Engineer: An aspartate sits on a helix of our target, a Pseudomonadota response regulator, with a phenylalanine on either side of it in the site. The binder is an 88-residue minibinder.

Target: MTTNHTLLVVEDDEPKLRSIIGFLSEIVRRDIAIVSAESLTSAVSVLSSTNVVFVVVDMSIPTFDLTKDRRGGGPPQGFGGADILRFIDSETETTKSVVLTQYEEFVLRQGDMRRDPRGLEEALRSELDDRFFGVIHYAGQHGAWRQSLKEILERLALTEPI

Starting binder: DDDDDDSEEERRARREVRRALNRKYIALLLEAEELARADEANARRFDRVRRRAQARGPEGPFEEFVRNRLEAIEDLEELIEFIREQRR

Predicted complex (target, then binder):
């Protein structure tokens, strides 16, 4: 049975999603389908129904798409993307991942502590296995994240050969 | 000398505990979401439980991680039971 390989991008901010998809479309192998999801639930659906080889995860994503009752809601959800990483770790054997997120999404309000990106990455590496490739800071459409992501994908042979 | 071997074994054991707790937590999170989606009041209850669970983050010592995951699991189990009782 021949299956298409999928690269999944989990991001609910449409401009950022388009920026990420646009870049990936330029560099990813032609035989890899690029698919997006906006929530934990939709990401799990893709992970469960297709052959996902790599996932780009934003930390600040919702569990599901209930929006009305949440407009005045609680504090920011800086670690929502971690649940996707945990699903990958526990329910897949070969799917690899990286976090691509903005600095302010690492702020932790519990105990009035704040975390920088390095502290979050270290914690995730202690929880997850080596299929997790770390945390990349997204600083806008044309930031250094493009090269960082490309280097990971090249090591995984997911980019155009030449 | 045996510290390196014990440390590696201890790291492996801790990773397996984290993985087991996360598997249970994620399974409950998805089940609670599915049950709560049908009713706005239950969706709000689920959102509060989810926000508490996610506010505790992945950072911290192993013992704090375990405590936080067990609390989230308990909260989700209580919510699931509450919703199921409504539907009896």
């Amino acid at each position: 049975m021949t299956t298409n390989h999928t690269l999944l991008v989990v991001e609910d901010d449409e401009p950022k999603l388009r920026s990420i998809i646009g870049f990936l479309s330029e560099i990813v192998r032609r035989d890899i389908a690029i698919v997006s999801a906006e929530s934990l639930t939709s990401a799990v659906s893709v992970l469960s129904s297709t052959n996902v080889v790599f996932v780009v995860v934003d930390m600040s994503i919702p569990t599901f798409d209930l929006t009305k009752d949440r407009r005045g809601g609680g504090p920011p959800q800086g670690f929502g993307g971690a649940d996707i990483l945990r699903f990958i770790d526990s329910e897949t054997e070969t799917t690899k991942s990286v976090v691509l997120t903005q600095y302010e999404e690492f702020v932790l309000r519990q105990g009035d502590m704040r975390r920088d990106p390095r502290g979050l990455e270290e914690a995730l590496r202690s929880e997850l296995d080596d299929r997790f490739f770390g945390v990349i800071h997204y600083a806008g459409q044309h930031g250094a994240w493009r090269q960082s992501l490309k280097e990971i994908l090249e090591r995984l042979a997911l980019t155009e050969p030449i | 000398d045996d510290d390196d071997d014990d440390s590696e074994e201890e790291r492996r054991a801790r990773r397996e505990v984290r993985r087991a707790l996360n598997r249970k937590y994620i399974a409950l999170l998805l089940e609670a979401e599915e049950l709560a989606r049908a009713d706005e009041a239950n969706a709000r209850r689920f959102d509060r439980v989810r926000r508490r669970a996610q506010a505790r983050g992945p950072e911290g010592p192993f013992e704090e991680f375990v405590r936080n995951r067990l609390e989230a699991i308990e909260d989700l189990e209580e919510l699931i039971e509450f919703i199921r009782e409504q539907r009896r």

Analyst: That aspartate is target D83, between F79 and F87. Every structure and binding effect here is computed rather than measured. Each mutant is compared with the reference, the best binder so far.

Engineer: Tell me plainly whether R19F, in the binder's first helix, helps or harms.

Analyst: It harms predicted binding. R19 hydrogen-bonds to the backbone of target D89 and rests against S90. Phenylalanine's side chain cannot make that bond, but the mutant's placement is too uncertain to say what it touches.

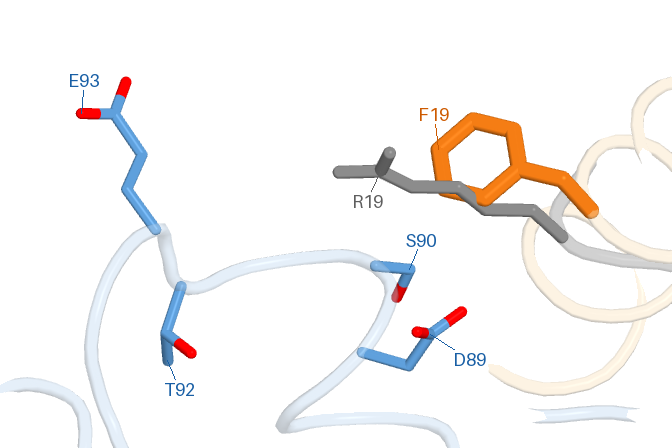
R19F near target D89 and S90, with the old side chain gray, the new one orange and target residues blue. Only one of the repeated predictions is pictured each time, with dashes for its possible hydrogen bonds; only those that persist from model to model count as bonds in the text.

Engineer: What happens to affinity with F65R, in the third helix?

Analyst: Predicted affinity holds steady. The ring lies against target E127, whereas arginine hydrogen-bonds to the backbone of target S126. The binder shifts, and the gains and losses may cancel. F65 stays.

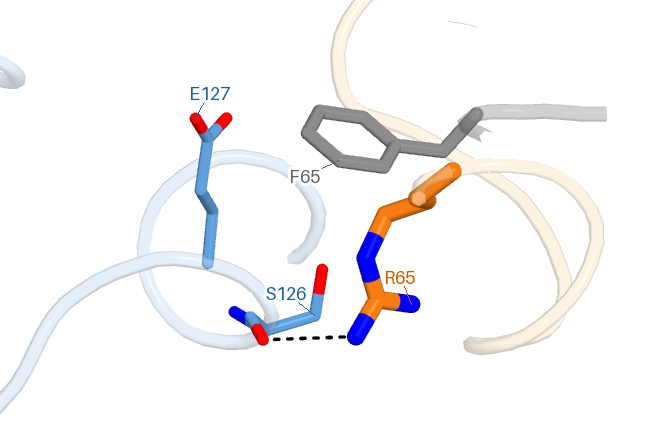
F65R with target S126 and E127.

Engineer: What is the net effect of A43V, in the second helix?

Analyst: No net effect is predicted. Alanine has no steady contact, and valine reaches target F64, apparently to little benefit. We keep A43.

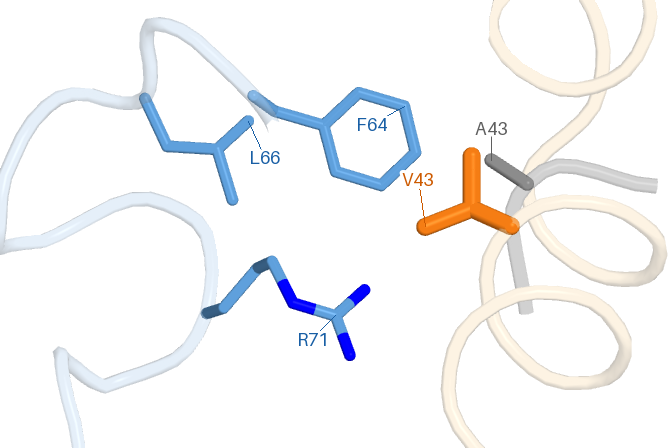
A43V with target F64, L66 and R71.

Engineer: How would R51Q, in the same helix, change the interaction?

Analyst: It is expected to strengthen it, so this becomes the reference. Arginine grazes the target loop from G73 to P75, and glutamine grazes Q77. Binder R50 gains a salt bridge to target D83, perhaps helped by losing a positive neighbor.

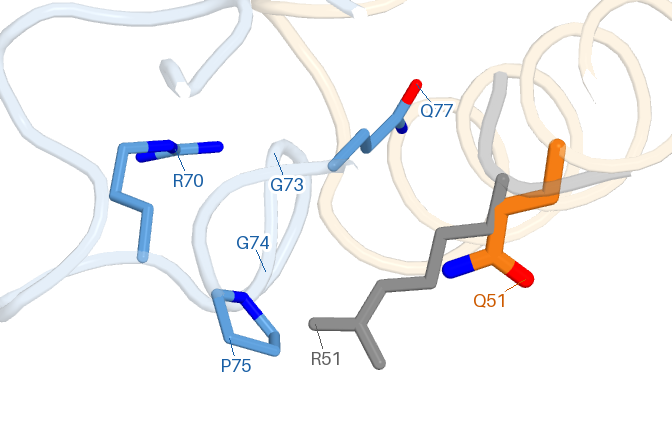
R51Q with target G73, G74, P75 and Q77.

Engineer: Which direction does binding move with Q54E, a turn further along?

Analyst: Downward, by prediction, so Q54 stays. Glutamine hydrogen-bonds to target D83. The glutamate variant bonds to target F79's backbone but puts a negative charge beside D83, a likely source of repulsion. Binder R50 also loses its salt bridge.

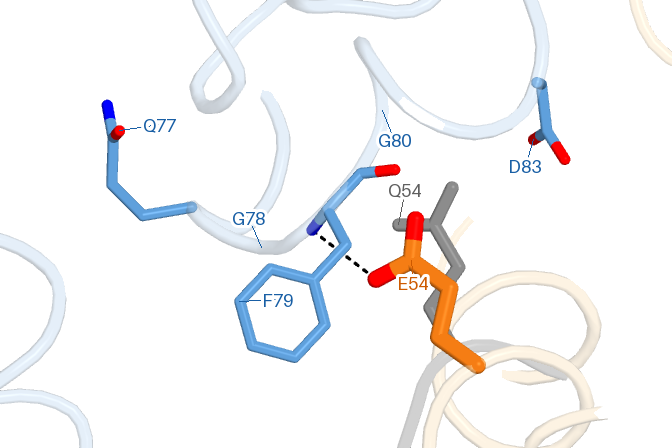
Q54E with target F79, G80 and D83.

Engineer: Does A53I, next door, help or harm?

Analyst: It helps predicted binding and joins the reference. Neither side chain touches the target steadily, so the effect may be indirect. Binder R19 gains a salt bridge to target D129 while R50 loses its bridge to D83, which leaves the cause unclear.

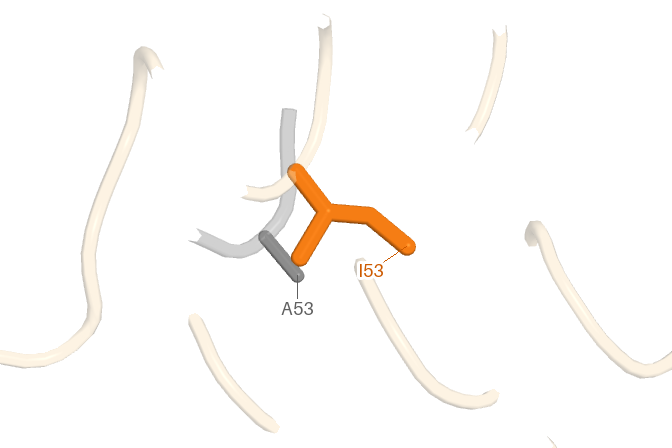
A53I, with no target residue close enough to draw.

Engineer: What happens to affinity with R44W, also in the second helix?

Analyst: Predicted affinity falls, and we keep R44. Both side chains only brush target R71. Binder R23 loses contact with target E91, but that hardly explains the drop.

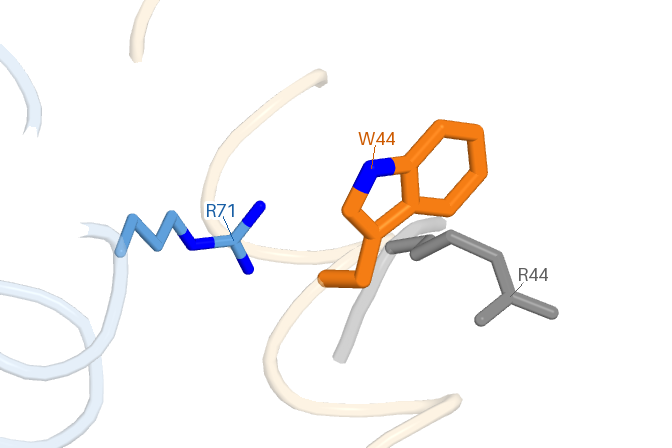
R44W with target R71.

Engineer: What is the net effect of L70E, in the third helix?

Analyst: None to speak of in the prediction, so L70 stays. Neither residue has a steady target contact. Binder R50 regains its bridge to target D83, suggesting that this bridge alone decides little.

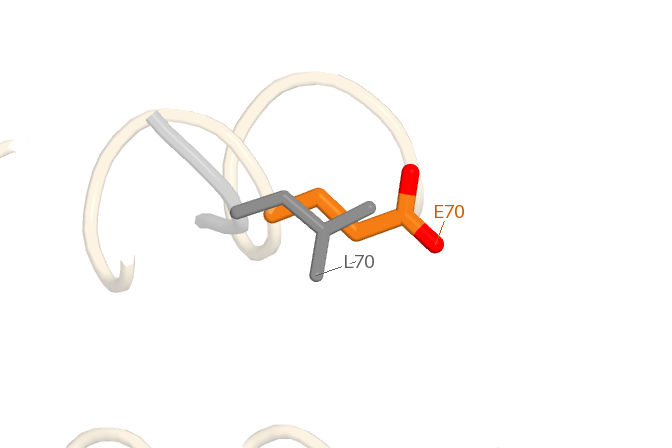
L70E, with no target residue within drawing range.

Engineer: How would R19Y change the interaction?

Analyst: It is predicted to weaken it greatly, so R19 stays. In the reference, arginine forms salt bridges with target D89 and D129. Tyrosine hydrogen-bonds to D89 but has no charge to pair with either. The binder shifts, and its N22 loses a hydrogen bond to target E127. Both aromatics fare worse here, so this acidic patch probably prefers a flexible, positive side chain.

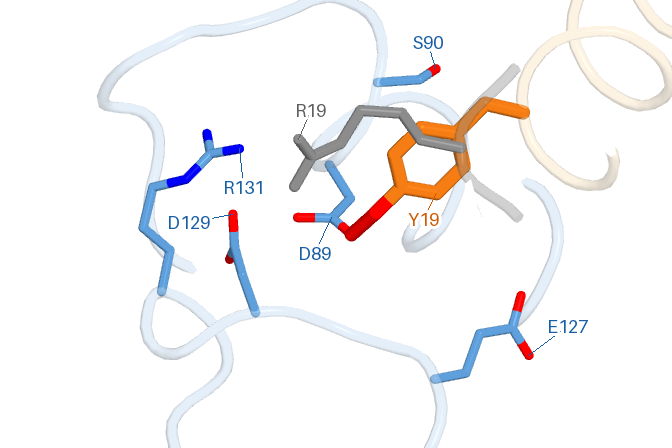
R19Y with target D89, S90, D129 and R131.

Engineer: Which way does binding move with D47N, in the second helix?

Analyst: Predicted binding stays flat. Aspartate has no steady contact and asparagine only skims target F64, so the charge seems to matter little. We keep D47.

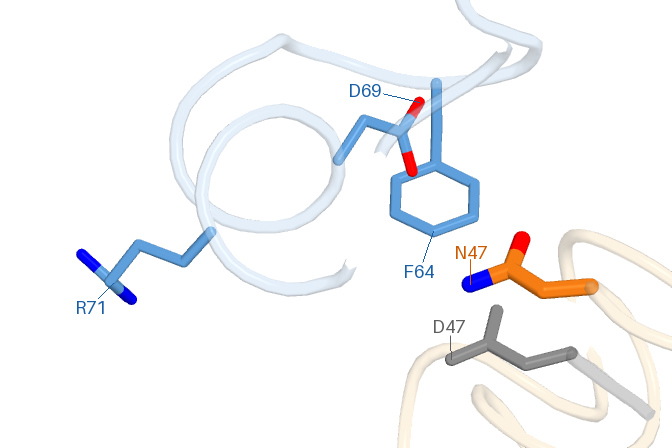
D47N with target F64, D69 and R71.

Engineer: Does R56V, in the loop after that helix, help or harm?

Analyst: It helps, in the prediction, and is carried forward. Arginine has no steady partner, while valine lightly touches target F79 and R114. The binder resettles, with its R18 gaining a hydrogen bond to target S126 and its L29 meeting target D83. The benefit may come from that new seating.

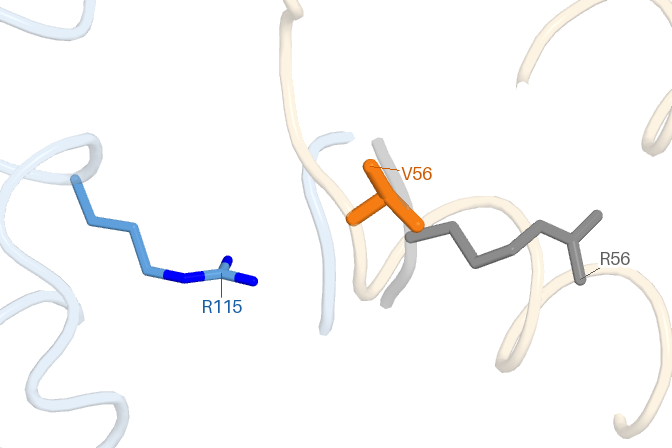
R56V with target R115, the old binder laid onto the new pose.

Engineer: What happens to affinity with E59V, in the same loop?

Analyst: Predicted affinity rises, giving a new reference. A backbone hydrogen bond to target S126 gives way to glancing contacts with R114, A123 and S126. Those contacts explain little, though valine may sit more easily beside the target's nonpolar A123.

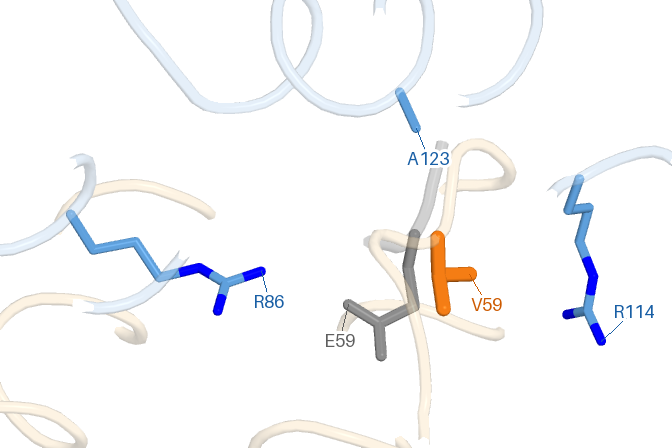
E59V with target R86, R114 and A123.

Engineer: What is the net effect of P58F, one residue earlier?

Analyst: A large predicted loss, so P58 stays. Proline nestles among target F79, L120, A123 and L124. Phenylalanine also reaches target M59 and A82, but leaves A123, and the binder shifts, breaking its R18 bonds to target S126. The ring may be too bulky, or the loop may need proline's rigidity.

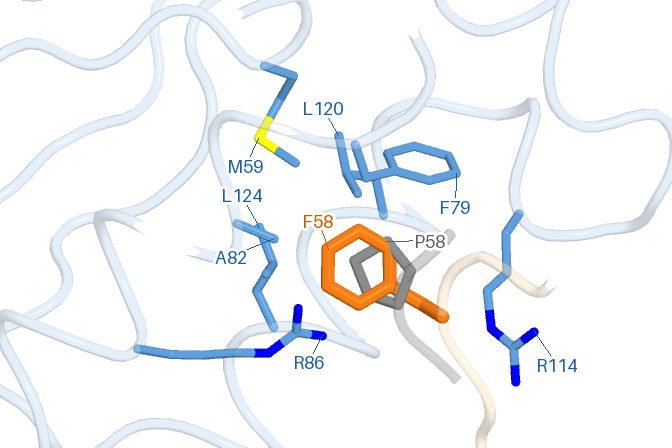
P58F with target M59, F79, A82, L120 and L124.

Engineer: How would I26L, in the first helix, change the interaction?

Analyst: The prediction shows little change, and we keep I26. Both isomers lie against target D83, R86 and F87, so either branching pattern seems to fit.

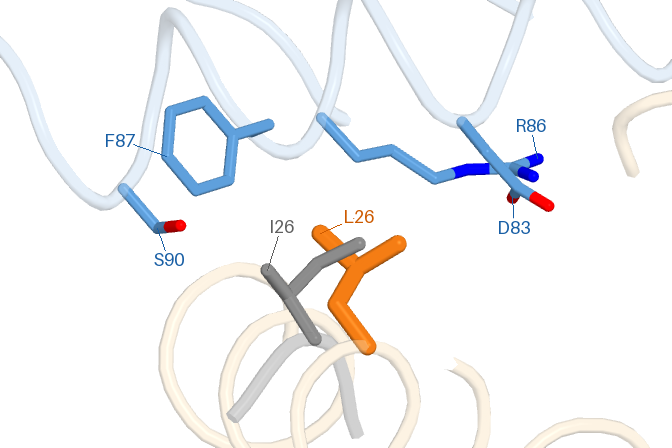
I26L with target D83, R86 and F87.

Engineer: Which direction does binding move with G60E, back in the loop?

Analyst: Sharply downward, by prediction, so G60 stays. Glycine lightly touches target A123 and S126, whereas glutamate finds no steady partner. The binder shifts, and its R18 loses a hydrogen bond to target S126. Glycine may permit a close approach or a backbone turn that glutamate cannot.

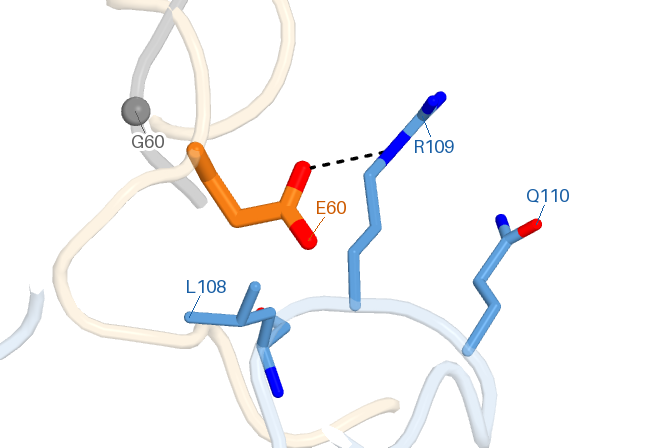
G60E with target L108, R109 and Q110, the old binder laid onto the new pose.

Engineer: Which design is best overall?

Analyst: The one combining R51Q, A53I, R56V and E59V. Its predicted binding is far better than the starting binder's, and its modelled interface is confident.

Final binder: DDDDDDSEEERRARREVRRALNRKYIALLLEAEELARADEANARRFDRVRQRIQAVGPVGPFEEFVRNRLEAIEDLEELIEFIREQRR

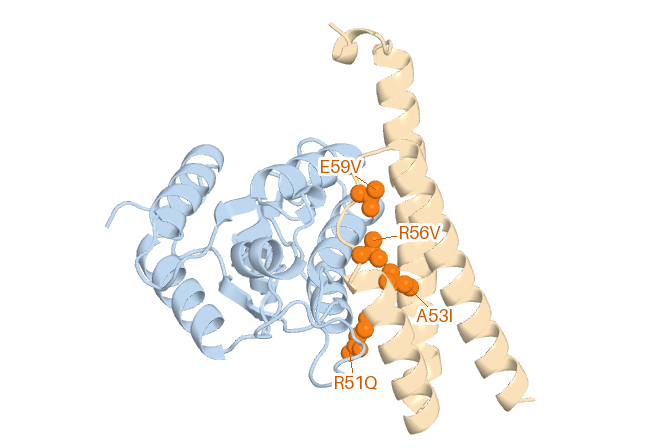
The final complex, with the target pale blue, the binder pale orange and side chains that differ from the start as orange spheres.

Engineer: So what does this target want from a binder?

Analyst: The predictions favor a positive residue at binder 19 for target D89 and D129, a neutral hydrogen-bond donor at 54 for target D83, and a compact proline at 58 against target F79, L120, A123 and L124. Either isoleucine or leucine serves at 26, against target F87.

The modelled interface also rests on binder positions left unvaried: R18, N22, Y25 and E33 hydrogen-bond to target S126, E127, D83 and T41 respectively, while binder L29 and L30 cover target L40 and V44.

Around the binder's edge, the predictions favor glutamine at 51, isoleucine at 53, valines at 56 and 59, and glycine at 60. They argue against aromatics at 19 and 58, tryptophan at 44, and glutamate at 54 or 60.